Target, Chromobox protein 3-like from Aphis (possibly a single domain): MGNRKKYIFDPHKDPFINGYKCGLRPRAILAVVKIRGSRYCIMKWKGTEDASFVKYTFARDKFPVIVIKFYEQLAIQLQRE

Starting antibody Fv, with heavy (HC) and light (LC) chains each numbered sequentially: VH: EVQLLESGGDLIQPGGSLRLSCAASGVTLRNYAMSWVRQAPGKGLEWVSIILLGGYTYYADSVKGRFTISRDNSKNTLYLQMHSLRAEDTAVYYCARYIYLGGFSVWGKGTTVTVSS VL: DIVMTQSPSFLSASVGDRVTITCRASQGVDDNLAWYQQKPGKAPKLLIQAVSTLRSGVPSRFSGSGSGTEFTLTISSLQPEDFATYYCQQSEELPFTFGQGTKVEIK

Co-folded model of the target and the binder:
Amino acid sequence: MGNRKKYIFDPHKDPFINGYKCGLRPRAILAVVKIRGSRYCIMKWKGTEDASFVKYTFARDKFPVIVIKFYEQLAIQLQRE
Amino acid sequence: EVQLLESGGDLIQPGGSLRLSCAASGVTLRNYAMSWVRQAPGKGLEWVSIILLGGYTYYADSVKGRFTISRDNSKNTLYLQMHSLRAEDTAVYYCARYIYLGGFSVWGKGTTVTVSS
Amino acid sequence: DIVMTQSPSFLSASVGDRVTITCRASQGVDDNLAWYQQKPGKAPKLLIQAVSTLRSGVPSRFSGSGSGTEFTLTISSLQPEDFATYYCQQSEELPFTFGQGTKVEIK
Repeated sequence: MGNRKKYIFDPHKDPFINGYKCGLRPRAILAVVKIRGSRYCIMKWKGTEDASFVKYTFARDKFPVIVIKFYEQLAIQLQRE
Repeated sequence: EVQLLESGGDLIQPGGSLRLSCAASGVTLRNYAMSWVRQAPGKGLEWVSIILLGGYTYYADSVKGRFTISRDNSKNTLYLQMHSLRAEDTAVYYCARYIYLGGFSVWGKGTTVTVSS
Repeated sequence: DIVMTQSPSFLSASVGDRVTITCRASQGVDDNLAWYQQKPGKAPKLLIQAVSTLRSGVPSRFSGSGSGTEFTLTISSLQPEDFATYYCQQSEELPFTFGQGTKVEIK
């Protein structure tokens, strides 16, 4: 269990920690941003109020429904603007 | 109907600190990404910082480590805390609501920061 | 950082003229390109989002086109109220960046 503490979900120390690799399941994507050529999802995780950055390609490949839902909600928001 | 109103701009010496505020009405700031954008006298627009949904922040390299963006959801107010101010920070500071793929859809009137010896 | 370069930096034209402002990105920005109008003493106003989509209330004489790294704002028949500075802005990646601006004066 000491090695598991090395990988605990603490996005305040590492905002790019991948919650899925820490054993969490995704709840929703809050935003998509690109930083220095890499595209990230800001992912909200089940069981915590904290979010973290996950590479977009990882989220797309592992959680395609979550990604689709984000873009559906974004399209609705843009129509209301 | 949506309005953003900045305040807190002032004349200050180099090395000083200021906190800018942006009060919002007609919109719940927590539901949007919010930015500060500045414009030096006679110059173009320069993006300064953003606070995203979920509360994550990102900064232009020119202000990183000196400026902190935050918001108070109970007051529906965005802040920019500025430290170690320099002459090149002299500008009108706007707060703006960001919409993904839409750009900055709503802007405040701006507040002026002058950093001068 | 993605550098946005506008041309021309300054433009003088007559009422009724067709005006074209170009914006070039140093890297591809896909459709993440917006245009703003700023009149003296006022905050910028979003005119066009996603390259070509006009914001509600923006006159139909304004249009946007382009893709990838090359973008154009066109005013089909310049009006006196179009005296302003125009900016392009990319939101493809952080940090977001603006073009240096194009000041349009009416003869």

All structures and binding effects described here are computed predictions rather than measurements.

## Trial 1

The starting design is the current lead, and its position on the target is too uncertain to assign contacts. Would isoleucine in place of HC Leu52, with phenylalanine in place of HC Tyr56, leave it binding any differently?

Result: Yes, it is predicted to bind more weakly, and the pair is dropped. Placement remains uncertain, so no contacts explain the loss.

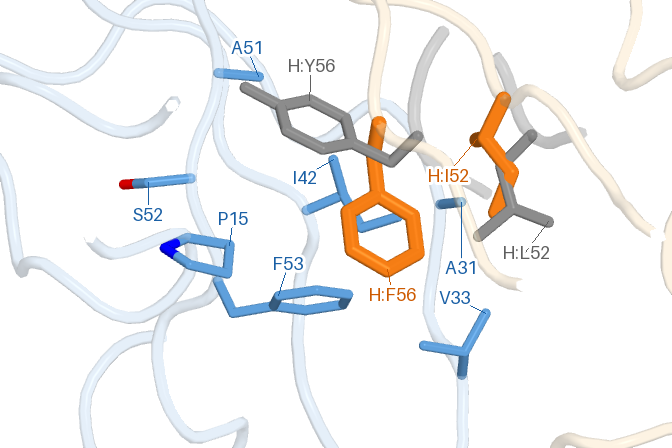
HC Leu52 and Tyr56 (gray) become isoleucine and phenylalanine (orange), with target residues including Val33, Ile42 and Phe53 in blue. These views use one predicted model apiece and draw its polar contacts as dashes; the text goes by what most predictions agree on, which may be fewer bonds.

## Trial 2

How does predicted affinity change with lysine in place of HC Arg97 and tyrosine in place of HC Ile99, both in CDR-H3?

Result: Predicted affinity falls, and neither mutation is kept. Without a reliable complex, the cause is unclear.

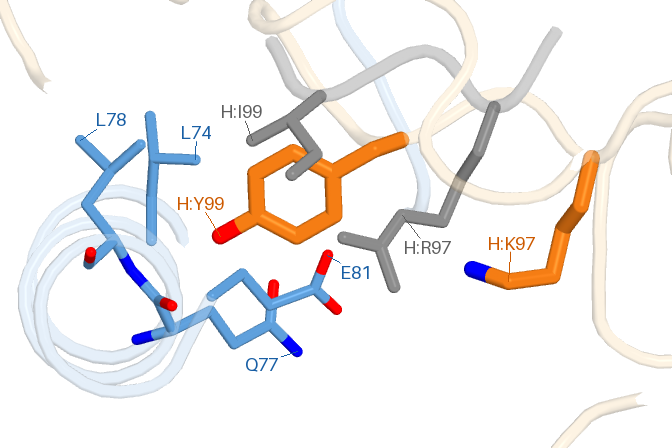
HC Lys97 and Tyr99, shown with target Leu74, Gln77, Leu78 and Glu81.

## Trial 3

In which direction does histidine in place of HC Arg97 push binding?

Result: Downward, by prediction, so arginine stays. Its reach or steadier positive charge may matter, though no dependable structure supports this.

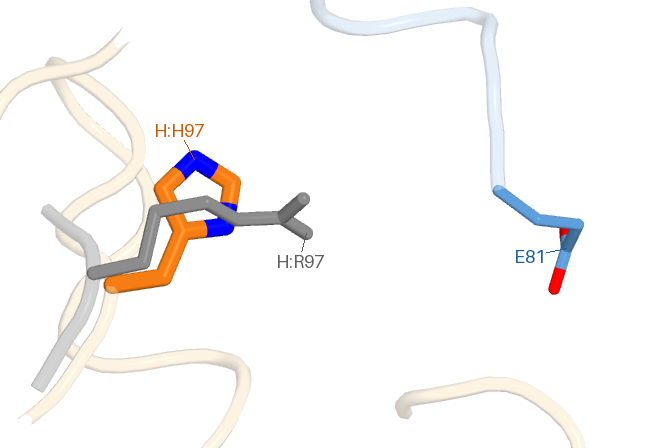
Histidine in place of HC Arg97, shown with target Glu81.

## Trial 4

Does glutamine in place of LC Glu92, in CDR-L3, affect binding?

Result: It seems to: predicted binding weakens, and glutamate stays. The complex is still unresolved, but the two side chains are similar in size, suggesting that the negative charge is useful.

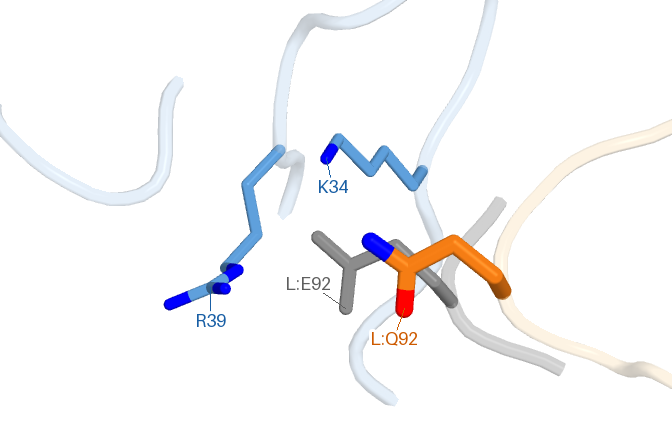
Glutamine in place of LC Glu92, shown with target Lys34 and Arg39.

## Trial 5

Is binding lower or higher with glutamine in place of HC Leu52 and asparagine in place of HC Arg97?

Result: Lower in the model, so the starting design remains the current lead. A hydrophobic side chain and a charge disappear together, with no trustworthy contacts to show which matters.

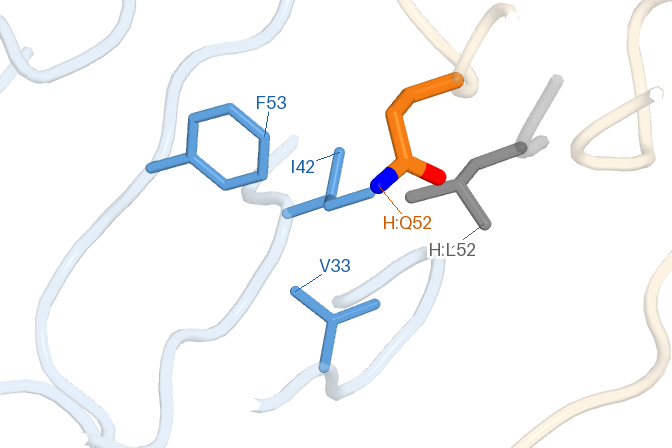
Glutamine in place of HC Leu52, shown with target Val33, Ile42 and Phe53.

## Trial 6

In the model, does proline in place of HC Leu53, in CDR-H2, tighten or loosen the complex?

Result: It tightens the modelled complex greatly, and this design becomes the current lead. The antibody now has a well-defined position, with HC Pro53 against target Leu30. Removing leucine may relieve an awkward fit, or proline may help shape the loop.

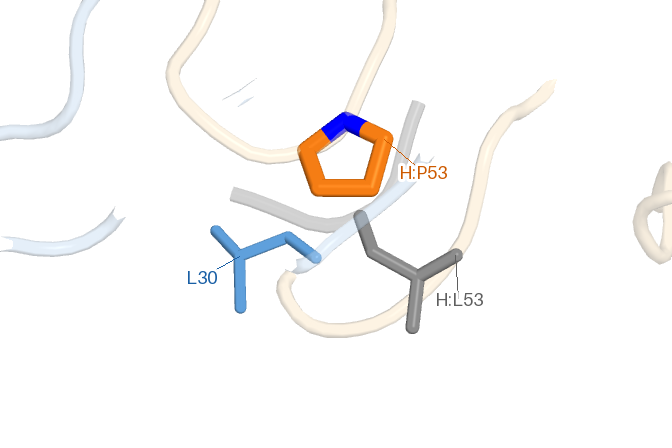
Proline in place of HC Leu53, shown with target Leu30.

## Trial 7

HC Tyr58 in CDR-H2 rests on target Ile35, while LC Ser56 in CDR-L2 grazes target Glu81. Would aspartate in place of HC Tyr58 and leucine in place of LC Ser56 change how the antibody binds?

Result: Yes, it is predicted to bind more weakly, and both are discarded. LC Leu56 meets target Glu81, and HC Pro53 and LC Gln49 gain contact with target Ile42 and Leu78, respectively. However, HC Asp58 finds no stable partner, and LC Glu93 loses its hydrogen bond to the target Arg36 backbone. A short, charged side chain probably suits target Ile35 poorly, though neither mutation is tested alone.

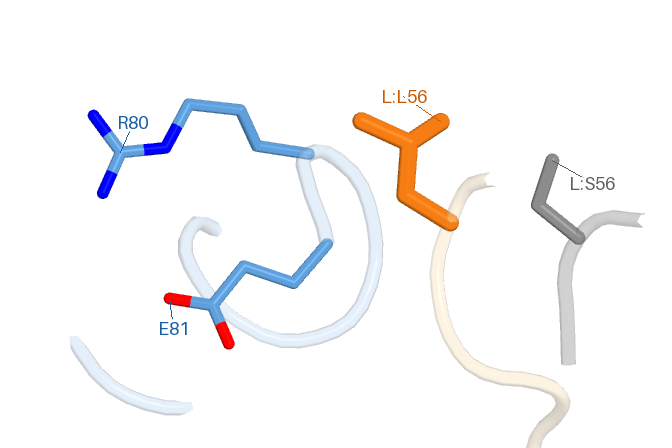
Leucine in place of LC Ser56, shown with target Arg80 and Glu81.

## Trial 8

HC Tyr56 in CDR-H2 lies against target Ile35 and Phe53. Which way does phenylalanine in place of HC Tyr56 push binding?

Result: Sharply upward, by prediction, making this the current lead. HC Phe56 nestles among target Pro15, Ile42, Ala51 and Phe53, and HC Ile99 gains contact with target Gln77. Shedding the hydroxyl probably lets the ring settle into this nonpolar patch. The same mutation belongs to the unsuccessful pair in Trial 1, so its effect may depend on its neighbors.

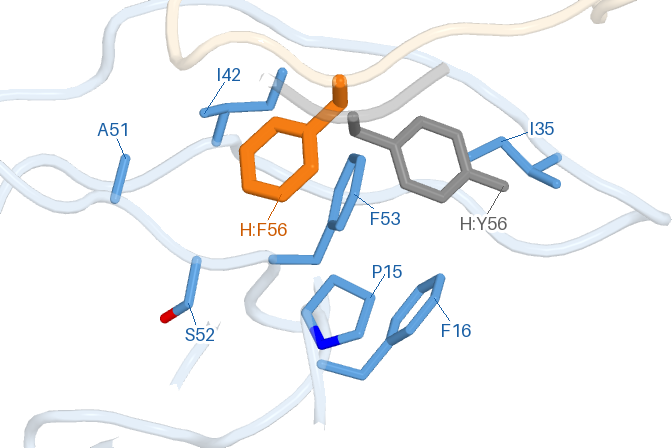
Phenylalanine in place of HC Tyr56, among target residues including Pro15, Ile42, Ala51 and Phe53.

## Trial 9

In CDR-H3, HC Arg97 forms a salt bridge with target Glu81, which HC Ser105 only brushes. What happens to predicted affinity with lysine in place of HC Arg97 and aspartate in place of HC Ser105?

Result: Predicted affinity falls steeply, and the pair is rejected. The antibody can no longer be placed reliably. Lysine may reproduce the bridge poorly, and aspartate may repel target Glu81, but their effects cannot be separated.

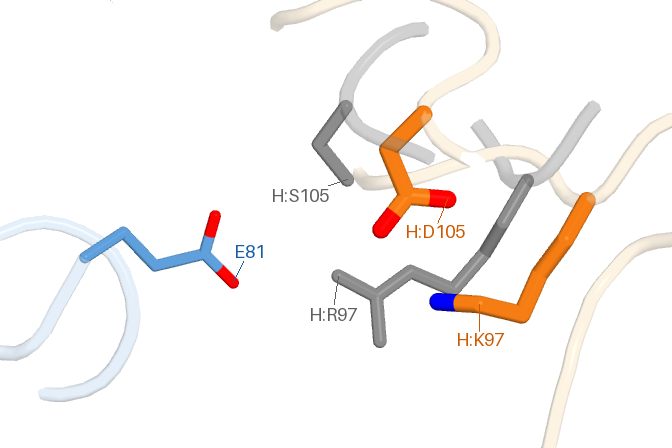
HC Lys97 and Asp105, shown with target Glu81.

## Trial 10

At those same contacts with target Glu81, do serine in place of HC Arg97 and asparagine in place of HC Ser105 affect binding?

Result: They seem to: predicted binding weakens greatly, and the current lead stands. HC Asn105 still skims target Glu81, but HC Ser97 holds no lasting contact. HC Ile99 parts from target Glu81, and hydrogen bonds vanish from HC Tyr32 to target Gln77 and from HC Tyr100 to target Arg39. The missing salt bridge is a likely cause, consistent with every tested replacement of HC Arg97.

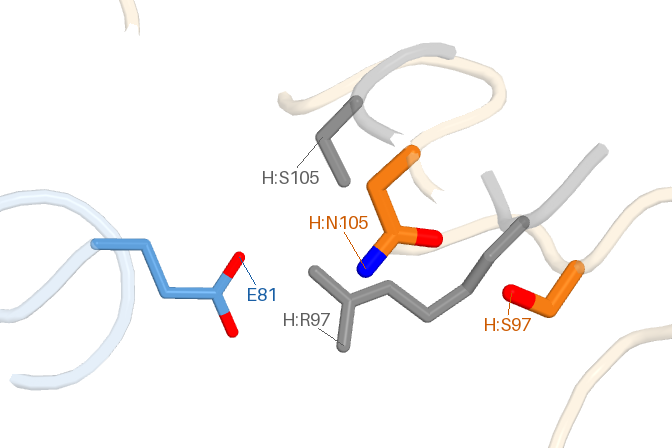
HC Ser97 and Asn105, shown with target Glu81.

## Trial 11

In CDR-H3, HC Gly102 and Ser105 make only glancing contact with target Leu78 and Glu81, respectively. Is binding lower or higher with alanine in place of HC Gly102 and threonine in place of HC Ser105?

Result: Predicted binding is higher, and both mutations join the current lead. Their own contacts remain marginal, but HC Leu101 now presses against target Leu74. One or both added methyl groups may steady the loop in a useful shape.

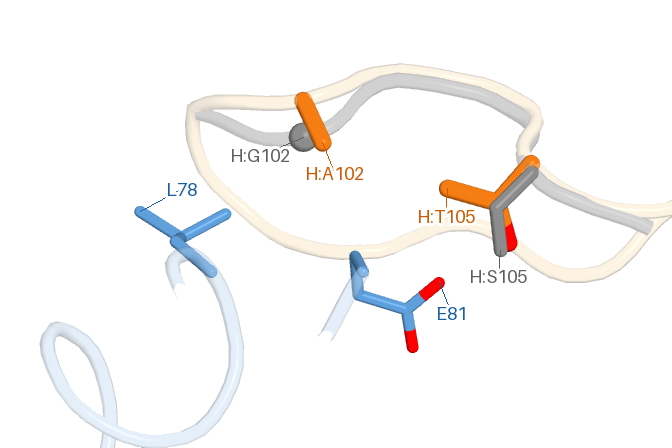
HC Ala102 and Thr105, shown with target Leu78 and Glu81.

## Trial 12

HC Pro53 now sits against target Leu30 and Ala31. Does arginine in place of HC Pro53 tighten or loosen the modelled complex?

Result: Neither; predicted binding is about the same, and proline stays. HC Arg53 keeps only the target Leu30 contact, and the hydrogen bond from HC Tyr100 to target Arg39 disappears. Arginine's hydrocarbon stem may stand in for the ring, suggesting that proline's rigidity is not essential in this design.

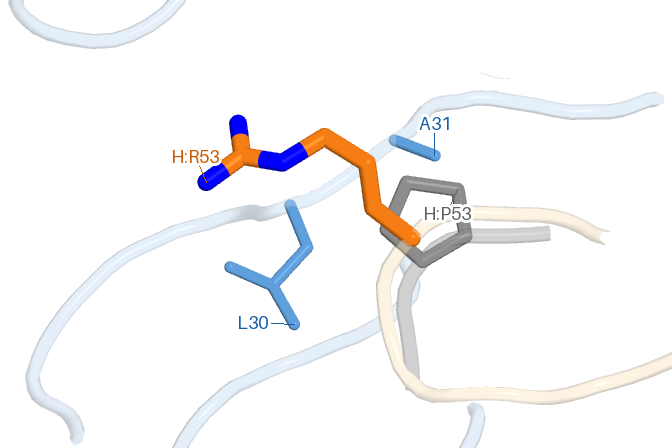
Arginine in place of HC Pro53, shown with target Leu30 and Ala31.

## Trial 13

LC Glu93 in CDR-L3 leans on target Lys34 and hydrogen-bonds to the backbone of target Arg36 and Gly37. Would tyrosine in place of LC Glu93 leave the antibody binding any differently?

Result: Yes, more weakly in the model, so glutamate stays. LC Tyr93 touches target Gly37 without those hydrogen bonds, and the antibody shifts. HC Val2 gains target Glu81 and HC Leu52 gains target Val33 and Phe53, but HC Ile99 loses target Gln77 and HC Tyr100 loses target Arg39 and Phe70. The carboxylate probably anchors this target loop in a way a bulky ring cannot.

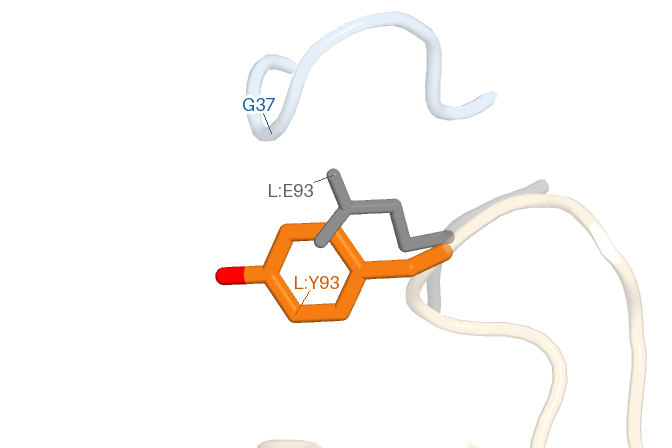
Tyrosine in place of LC Glu93 beside target Gly37, with the previous antibody overlaid on the new position.

## Trial 14

HC Ile99 in CDR-H3 rests against target Gln77. In which direction does leucine in place of HC Ile99 push binding?

Result: Nowhere; predicted binding essentially stays put, and isoleucine is retained. HC Leu99 reaches target Gln77, Leu78 and Glu81, but LC Arg55 loses its packing and salt bridge with target Glu81, and HC Tyr100 its hydrogen bond to target Arg39. Gains and losses plausibly cancel.

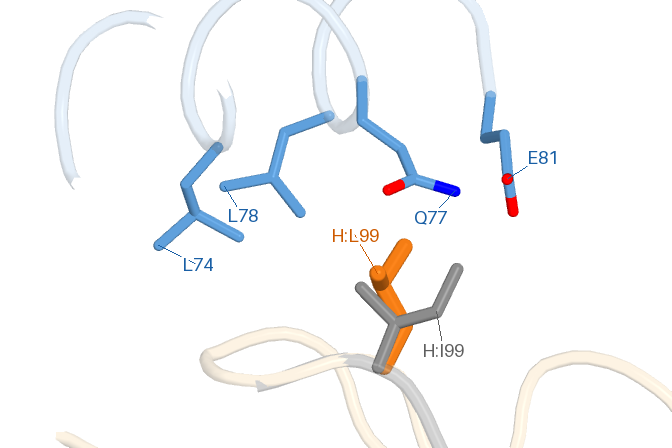
Leucine in place of HC Ile99, shown with target Leu74, Gln77, Leu78 and Glu81.

## Trial 15

HC Tyr32 in CDR-H1 hydrogen-bonds to target Gln77. Does leucine in place of HC Tyr32 affect binding?

Result: It doesn't appear to in the model, and the current lead is unchanged. HC Leu32 has no consistent target partner, while LC Arg55 trades its packing and salt bridge with target Glu81 for a hydrogen bond to that residue's backbone. The tyrosine's bond may add little because water can replace it.

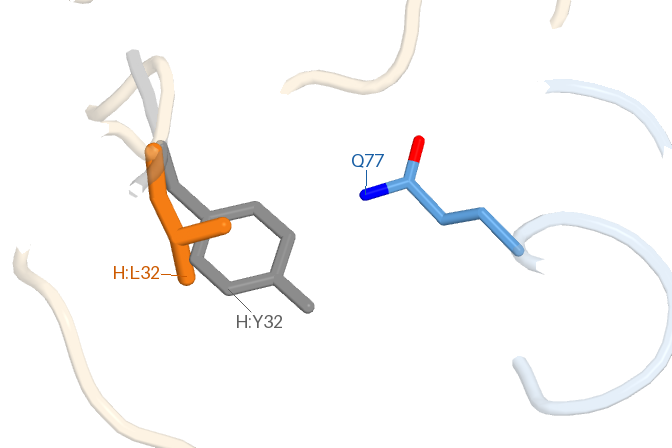
Leucine in place of HC Tyr32, shown with target Gln77.

## What the predictions favor

The best design carries HC Pro53, Phe56, Ala102 and Thr105 and is predicted to bind far better than the start.

Final sequence: VH: EVQLLESGGDLIQPGGSLRLSCAASGVTLRNYAMSWVRQAPGKGLEWVSIILPGGFTYYADSVKGRFTISRDNSKNTLYLQMHSLRAEDTAVYYCARYIYLAGFTVWGKGTTVTVSS VL: DIVMTQSPSFLSASVGDRVTITCRASQGVDDNLAWYQQKPGKAPKLLIQAVSTLRSGVPSRFSGSGSGTEFTLTISSLQPEDFATYYCQQSEELPFTFGQGTKVEIK

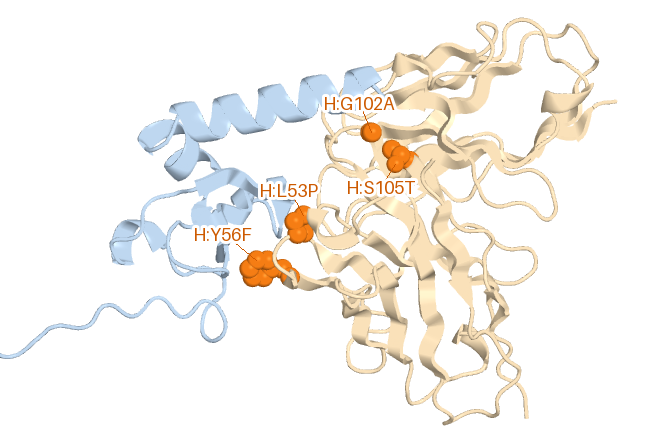
The final complex, with the target pale blue, the antibody pale orange and mutated side chains as orange spheres.

On the target's strands, the predictions favor nonpolar packing from CDR-H2, especially phenylalanine at HC 56 against target Ile42, Ala51 and Phe53. Proline outperforms leucine at HC 53, where arginine is also tolerated. HC Leu52 and Tyr58 cover target Ile42 and Ile35.

Along the helical surface, the favored design sets the ring of HC Tyr100 against target Phe70, Tyr71 and Leu74, and HC Leu101 against target Leu74 and Leu78, although neither position is varied here. Alanine at HC 102 and threonine at HC 105 help as a pair.

Around these patches, the predictions favor well-placed charges: arginine at HC 97 for target Glu81, glutamate at LC 92 for target Lys34 and Arg39, and glutamate at LC 93 for the backbone of target Arg36 and Gly37. They argue against replacing these charged residues and, less directly, against glutamine at HC 52 or aspartate at HC 58 or 105.